# A nanobody against LYR motif-containing protein 2

The target was an avian LYR motif-containing protein 2. Its binding site lay mostly on helices, where hydrophobic side chains sat among polar and acidic ones.

Target sequence: MAASRLPPSTLTLRQFLRRQQVLQLYRRILRALRDVPAEADRRHLQQWAREEFRRNKDATEEDAIRMMITQGHMQLRELQKALKLAKS

Starting nanobody sequence: QLQLQESGPGLVKPSETLSLTCTVSGGSVNSVVAVWGWIRQPPGKGLEWIGHIFFMGNTKYEPSLENRVTISVDTSKNQFSLKLSSVTAADTAVYYCARKFVLIRAIHRGQGTLVTVSS

A model of the two together, with the target as the first chain:
């Protein structure tokens, strides 16, 4: 018959730490995006980042999460370099 | 919304220079977070990256084409362009202009324009 809905299980310590890494990366990306000069570009990238975080916040596969964090850090570095050059 | 439109001659003679322009609307070619590029698809083959230009005029080209390709930006017309010199029949392809934003994996492409190299 119909199954009752159970609350999700409590996160393990490892899962909690992974989630904190993703949240920190997301916040750093949003902070860096504040410096994008053109408002239309800034809004587009901020909207994309929010959607990307929403899609990925509940990811469970360890290797996929590690890849997302690594790629996100590389992308953040590239964004920061571009913004630094634009200011000079 | 962003639109990219390729323009230029559809027929180019061998040994001459292929010249294409991409007109950008719904965005600025001068964006500090965008990379503007050219891609082509020869008949019956897959997509081939030609090169791209960053803000401040930095370029990167496919090594096999490097000696024949120039990509440039005209900020006053909100356009970027491709020049490919000394063309042969092997350069016949559909040419696409494209934008890649930092952070976003997806590439926004134009509709493409066929360029035929023939006598």
């Amino acid at each position: 018959m119909a199954a009752s809905r159970l609350p999700p299980s409590t996160l393990t310590l490892r899962q909690f730490l992974r989630r904190q890494q993703v949240l920190q990366l997301y916040r750093r990306i949003l902070r860096a995006l504040r410096d994008v000069p053109a408002e239309a570009d800034r809004r587009h990238l901020q909207q994309w980042a929010r959607e990307e975080f929403r899609r990925n916040k509940d990811a469970t596969e360890e290797d996929a999460i590690r890849m997302m964090i690594t790629q996100g850090h590389m992308q953040l570095r590239e964004l920061q370099k571009a913004l630094k050059l634009a200011k000079s | 919304q962003l639109q990219l439109q390729e323009s230029g001659p559809g027929l180019v003679k061998p040994s001459e220079t292929l010249s294409l322009t991409c007109t950008v609307s719904g965005g600025s070619v001068n964006s500090v977070v965008a990379v503007w590029g050219w891609i082509r698809q020869p008949p019956g083959k897959g997509l081939e990256w030609i090169g791209h230009i960053f803000f401040m005029g930095n370029t990167k080209y496919e090594p096999s084409l490097e000696n024949r390709v120039t990509i440039s930006v005209d900020t006053s017309k909100n356009q970027f362009s491709l020049k490919l010199s000394s063309v042969t029949a092997a350069d016949t392809a559909v040419y696409y202009c494209a934008r890649k934003f930092v952070l976003i994996r997806a590439i926004h492409r134009g509709q493409g324009t066929l360029v035929t190299v023939s006598s």

All structures and binding changes came from computational assessment of predicted interfaces, not from measurement. Numbering is sequential along each chain, with no antibody scheme applied, and mutated residues always belong to the binder.

At the start, the binder's CDR1 loop lay against target V36, P37, D41, L45 and A86, while CDR2 reached target L85. CDR3 covered a helical surface that included target L45, W48, Q75 and L79. Each design was made from, and compared with, the current lead, meaning the best design up to that point.

## The edges of CDR2 and CDR3

The first design, F55I, replaced a CDR2 ring that rested on target L85. Incorporating it was predicted to leave affinity about the same, and the starting sequence remained the current lead. Isoleucine made no lasting contact, which suggested that the phenylalanine had contributed little.

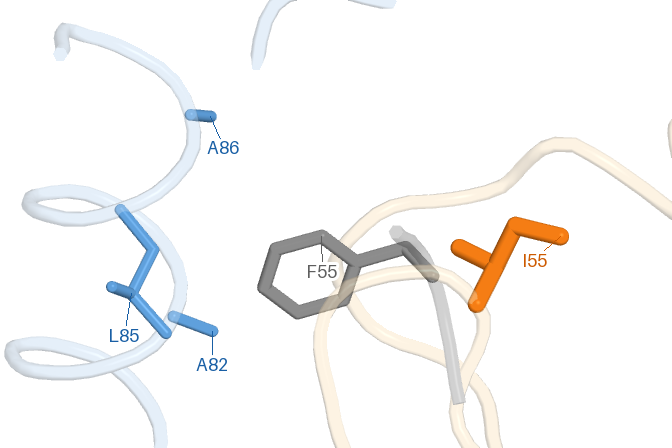
F55I beside target A82, L85 and A86, with the old side chain gray, the new one orange and target residues blue. Each close-up shows one of several predicted models, with close polar atoms joined by dashes; the description keeps to bonds found in a majority of the models.

R105S changed a CDR3 arginine that had no stable partner on the target. Predicted binding under this mutation was essentially preserved, and it was not carried forward. Serine found no partner either, so the charge seemed dispensable.

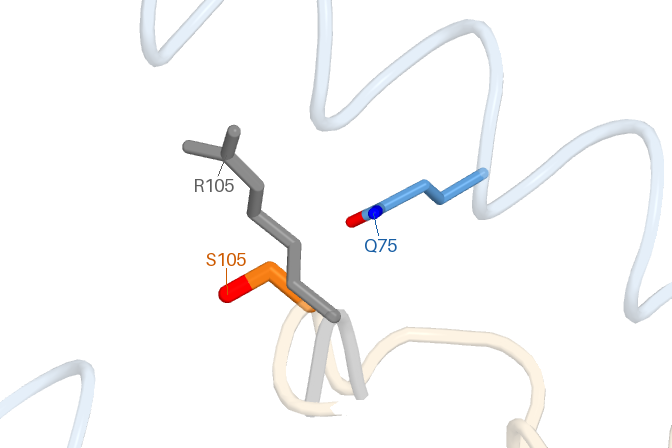
R105S with target Q75.

## CDR1 and CDR3 across the helical face

The next design combined S31K, V33K, V102W and I104V. Binder S31 had hydrogen-bonded to target D41, and V33 had touched target V36, D41 and L45. In CDR3, V102 had met target L79, and I104 target L45 and W48. Against the current lead, this was predicted to be a poorer binder. It could not be placed reliably on the target. A buried lysine or a crowded tryptophan might have been responsible, but neither was tested alone.

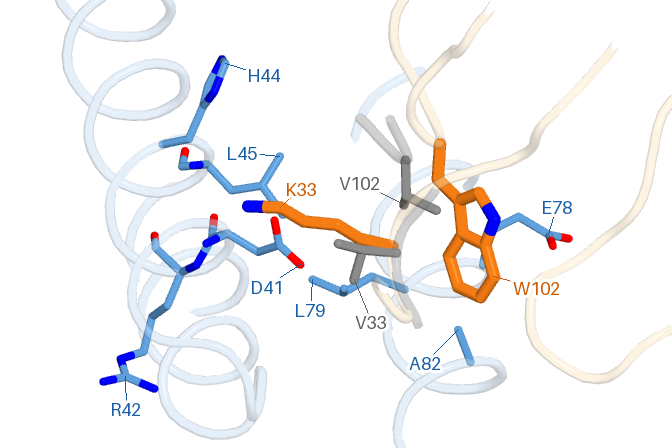
V102W and V33K laid onto the earlier pose, near target D41, L45 and L79.

V32F, F55R, F101N and I104L came together. Binder V32 had nestled against target P37 and A86, and F101 against target D41, H44 and L45, while F55 and I104 had the partners already described. Introduced into the binder, these mutations compromised predicted affinity. No dependable arrangement emerged, perhaps partly because polar side chains had replaced hydrophobic rings.

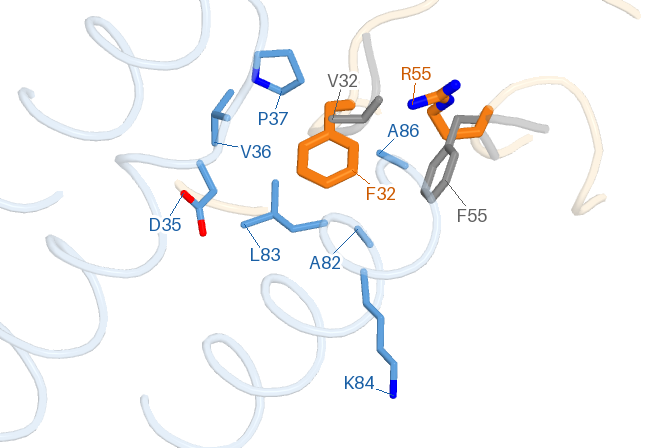
V32F and F55R laid onto the earlier pose, near target P37, A82 and A86.

I104W enlarged the side chain lying against target L45 and W48. Incorporating it was expected to reduce affinity. The binding geometry became uncertain, and the rigid indole ring may have needed more room than this surface offered.

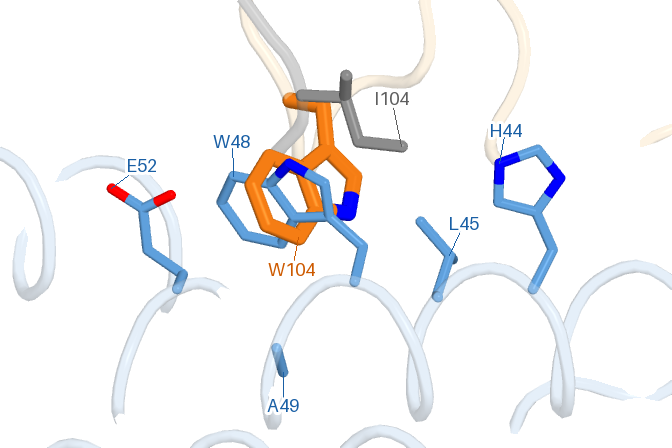
I104W laid onto the earlier pose, near target H44, L45 and W48.

V32Y replaced the valine next to target P37 and A86. Modelled binding under this mutation was impaired. There was no trustworthy complex to inspect, but tyrosine's bulk or its hydroxyl could have been hard to accommodate.

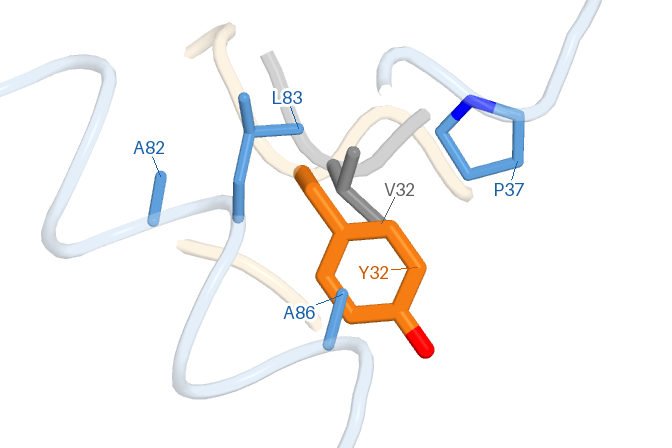
V32Y laid onto the earlier pose, near target P37 and A86.

Another design joined S31A, V33Y, F101L and L103I. The first three positions had surrounded target D41. Binder L103 had touched target L33, W48 and Q75, with a backbone hydrogen bond to that glutamine. Compared with the current lead, the result was a poorer predicted binder. Its placement was unresolved, and no single mutation could be blamed.

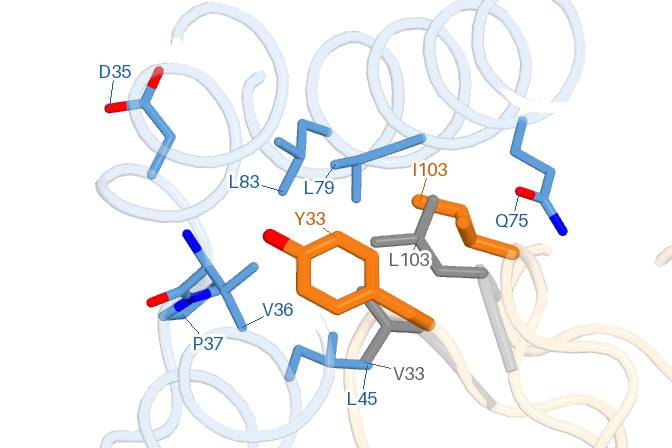
L103I and V33Y laid onto the earlier pose, near target V36, L45, Q75 and L79.

V32F, now alone, changed the contact with target P37 and A86. Introduced into the binder, it lowered computed affinity. Again the complex was poorly defined. Since phenylalanine lacks tyrosine's hydroxyl and also fared worse, aromatic bulk became the likelier explanation for both.

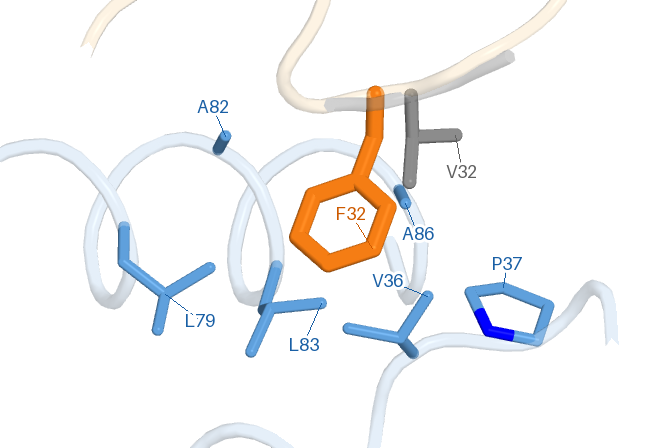
V32F laid onto the earlier pose, near target P37, L83 and A86.

L103Y put a ring where leucine had met target L33, W48 and Q75. Incorporating it was predicted to weaken binding. Its contacts could not be assigned with confidence, though a broad, polar-tipped ring plausibly fitted this largely hydrophobic spot badly.

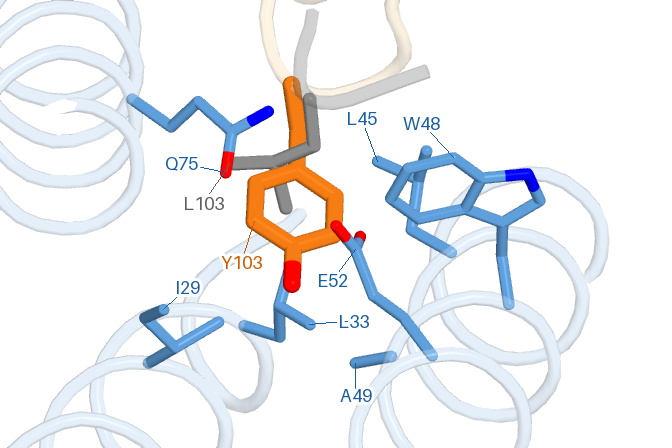
L103Y among target I29, L33, W48 and Q75.

L103V shortened that same leucine. Predicted binding under this mutation was also impaired, and no reliable placement was found. Valine branches close to the backbone and may have lacked the reach needed here.

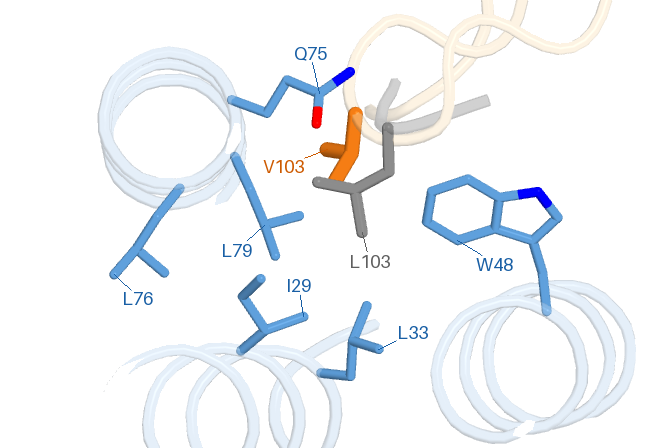
L103V laid onto the earlier pose, near target L33, W48, Q75 and L79.

S31K, M56W, R99S and I104M followed. Binder S31 had bonded to target D41 and I104 had leaned on target L45 and W48, whereas R99 only grazed target H44 and M56 had no regular partner. Against the current lead, this design was expected to bind less well. Its structure stayed uncertain, leaving no contacts to explain the loss.

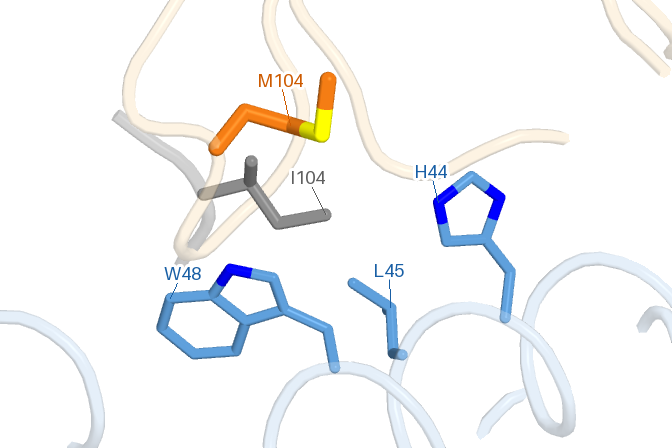
I104M laid onto the earlier pose, near target H44, L45 and W48.

L103M exchanged the leucine at target L33, W48 and Q75 for a longer, unbranched side chain. Introduced into the binder, it improved predicted affinity, and this design became the current lead. Methionine kept target W48 and Q75, including the backbone hydrogen bond, and traded target L33 for L79. Its flexibility probably let it reach between the helices without tyrosine's width or valine's shortness. Side chains of similar hydrophobicity can thus differ considerably in fit.

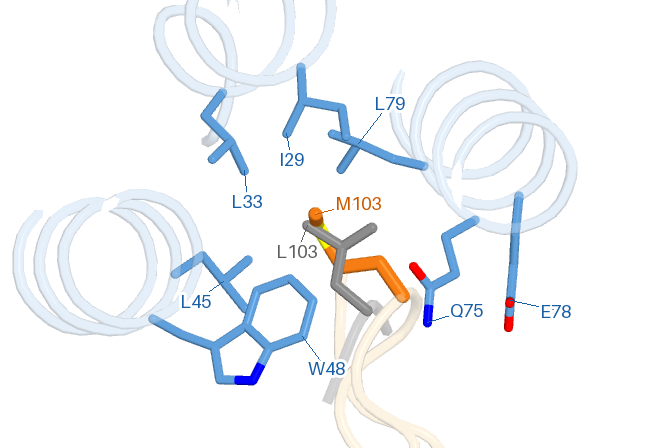
L103M among target L33, W48, Q75 and L79.

With M103 carried forward, V33W replaced the valine touching target V36, D41 and L45. Incorporating it was predicted to reduce affinity sharply. No convincing complex emerged, and tryptophan was probably too large to let CDR1 sit close to the target.

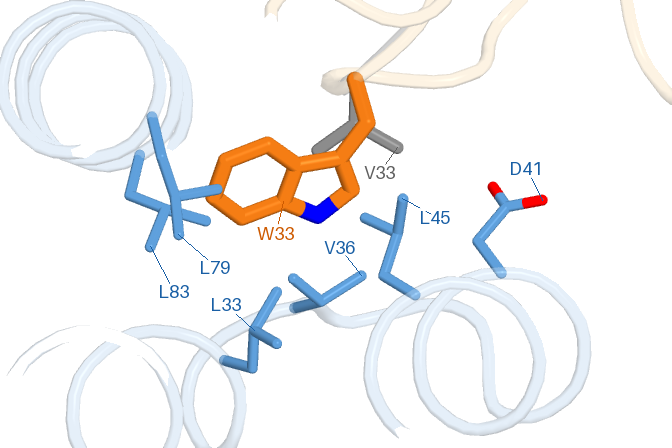
V33W laid onto the earlier pose, near target V36, D41 and L45.

## The target helix from E78 to A86 and its neighbours

F54M, F55R, N58D and V102D changed residues along one target helix. In the current lead, F54 met target A82, F55 met target A86, N58 brushed target L85, and V102 lay against target E78 and L79. Against that lead, the design was predicted to be a far poorer binder. Its position could not be established. Aspartate beside target E78 might have caused charge repulsion, although the other mutations could also have contributed.

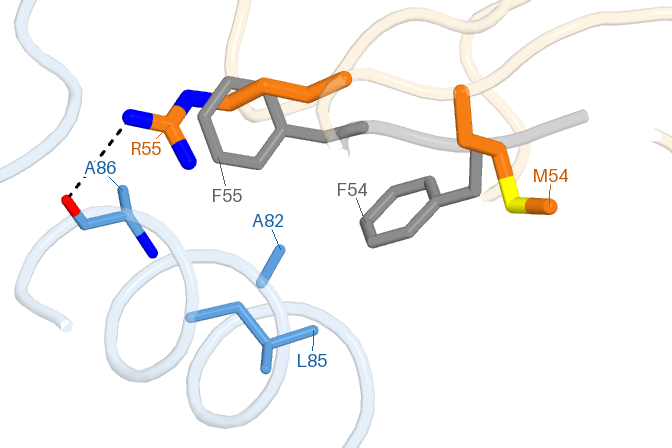
F55R and F54M beside target A82, L85 and A86.

The next design carried V32I, V102A, I104F and A106P. Binder V32 had contacted target P37 and A86, V102 target E78 and L79, and I104 target L45 and W48, while A106 had no persistent contact. Together, the mutations severely compromised computed affinity. Without a credible complex, lost packing, crowding and a proline-constrained CDR3 backbone all remained possible causes.

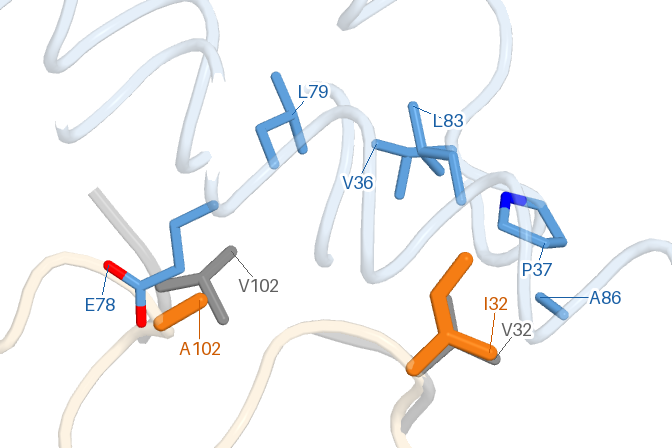
V32I and V102A laid onto the earlier pose, near target P37, E78, L79 and A86.

S31A, F55L, F101V and V102I were then combined. Binder S31 had bonded to target D41, F55 had touched target A86, F101 had covered target D41, H44 and L45, and V102 had met target E78 and L79. Incorporating the set was expected to reduce affinity.

Binder I102 kept the valine's partners, but A31 only skimmed target D41, L55 had no stable contact, and V101 retained just target L45. Alanine has no hydroxyl to donate a hydrogen bond, and valine covers less surface than phenylalanine, so several losses probably added up.

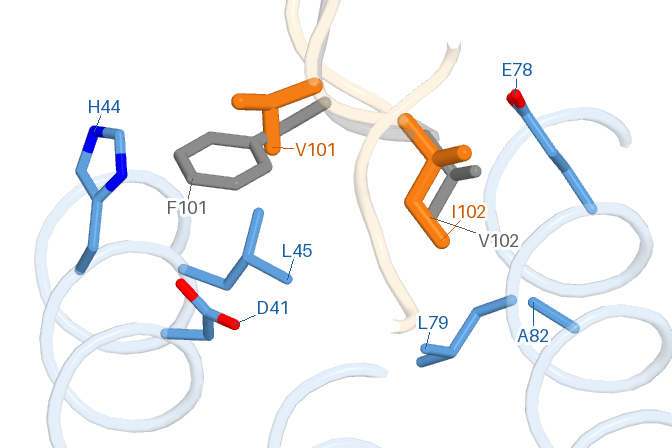
V102I and F101V beside target D41, H44, L45, E78 and L79.

M56K altered a CDR2 methionine with no consistent target contact. Predicted binding under this mutation improved, and the design became the current lead. Lysine lay along target L85 and hydrogen-bonded to the backbone of target S88. Elsewhere, binder F54 gained contact with target L85, and binder K100 formed a salt bridge with target E78. Lysine likely suited this edge because its hydrocarbon stem can cover a leucine while its charged tip reaches a polar partner.

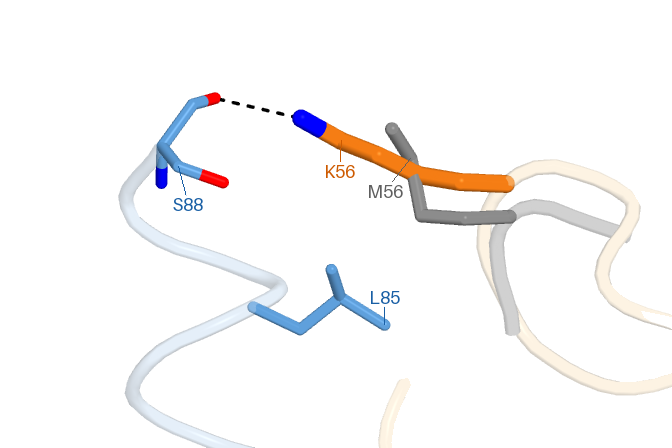
M56K beside target L85 and S88.

V35Y, F54N, F55W and I107P were added on top of K56 and M103. Binder F54 had rested on target L85 and F55 on target A86, while V35 and I107 had no steady partners. Modelled binding under these mutations improved, making this design the current lead.

Binder W55 spanned target L85 and A86, N54 only brushed target L85, and Y35 and P107 made no lasting contact. Binder M103 gained target I29, while K56 lost its bond to the backbone of target S88. The broader ring at position 55 may have covered the helix more fully, but its effect was never isolated.

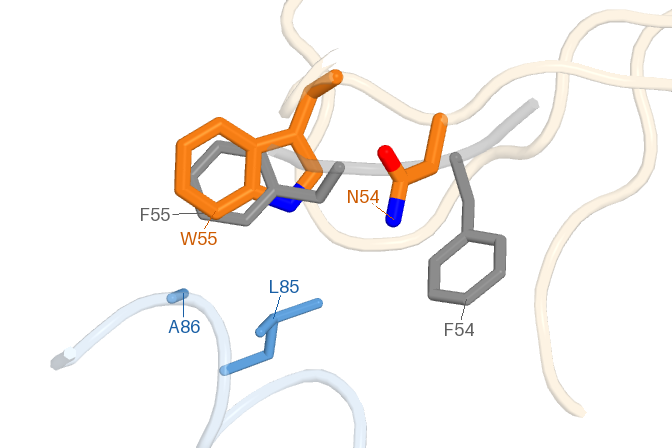
F55W and F54N beside target L85 and A86.

V32I, V33I, N54D and F101S came next. Binder V32 had touched target P37 and A86, V33 target V36, D41 and L45, and F101 target D41, H44 and L45, with N54 just reaching target L85. Against the current lead, the mutations were predicted to leave a far poorer binder, and they were not kept.

Binder I32 held its contacts, but I33 lost target V36, D54 had no stable partner, and S101 merely grazed target H44. The packing of binder K56 on target L85 and the salt bridge from binder K100 to target E78 also disappeared. A new salt bridge from binder R99 to target D41, and contact between binder I104 and target H44, apparently did not compensate. Losing the F101 ring was a plausible cause, though it was only ever replaced alongside other residues.

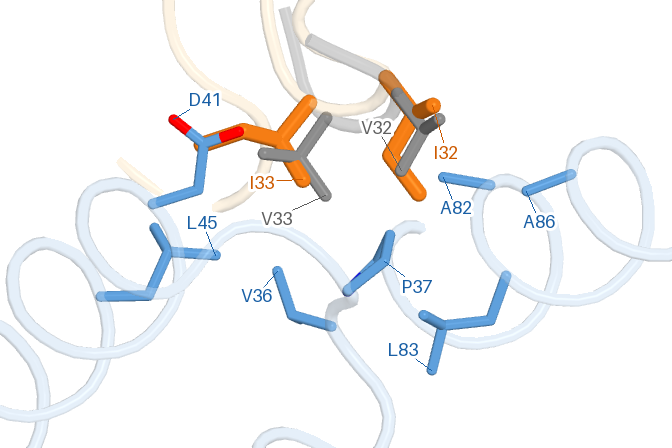
V33I and V32I beside target V36, P37, D41, L45 and A86.

## The interface as a whole

The best design carried V35Y, F54N, F55W, M56K, L103M and I107P. It was predicted to bind far better than the start, and its interface was modelled with confidence.

Final nanobody sequence: QLQLQESGPGLVKPSETLSLTCTVSGGSVNSVVAYWGWIRQPPGKGLEWIGHINWKGNTKYEPSLENRVTISVDTSKNQFSLKLSSVTAADTAVYYCARKFVMIRAPHRGQGTLVTVSS

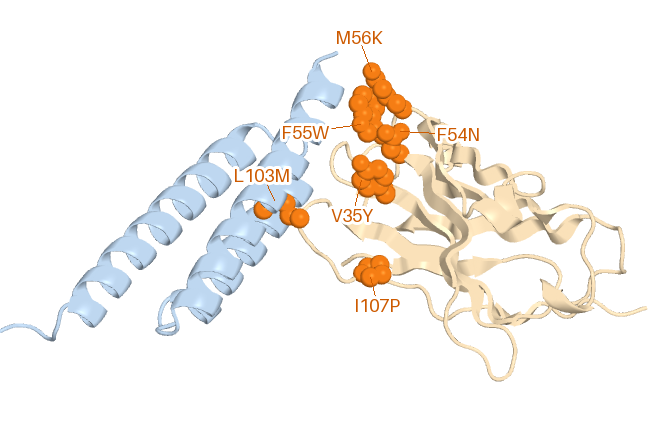
The final complex, with the target pale blue, the binder pale orange and side chains that differ from the start as orange spheres.

The predictions favored a hydrophobic CDR3 shaped to the target's helices. At binder position 103, flexible methionine did better than leucine, valine or tyrosine, reaching target I29, W48, Q75 and L79, with backbone hydrogen bonds to target Q75 and E78. Around it, the best design kept aromatic F101 over target D41, H44 and L45, compact V102 against target E78 and L79, and aliphatic I104 against target L45 and W48.

In CDR1, the favored designs retained small valines at 32 and 33 and a serine at 31 to hydrogen-bond with target D41. At the other edge, they came to pair hydrophobic cover with polar contacts: binder W55 lay over target L85 and A86, K56 touched target L85 and still made a hydrogen bond to target S88, and K100 paired with target E78.

The predictions argued most directly against aromatic side chains at binder positions 32, 33, 103 and 104, and against shortening 103. More tentatively, since the evidence came from combined mutations, they discouraged removing the ring at 101 or the hydroxyl at 31, and placing a charge at 33 or 102.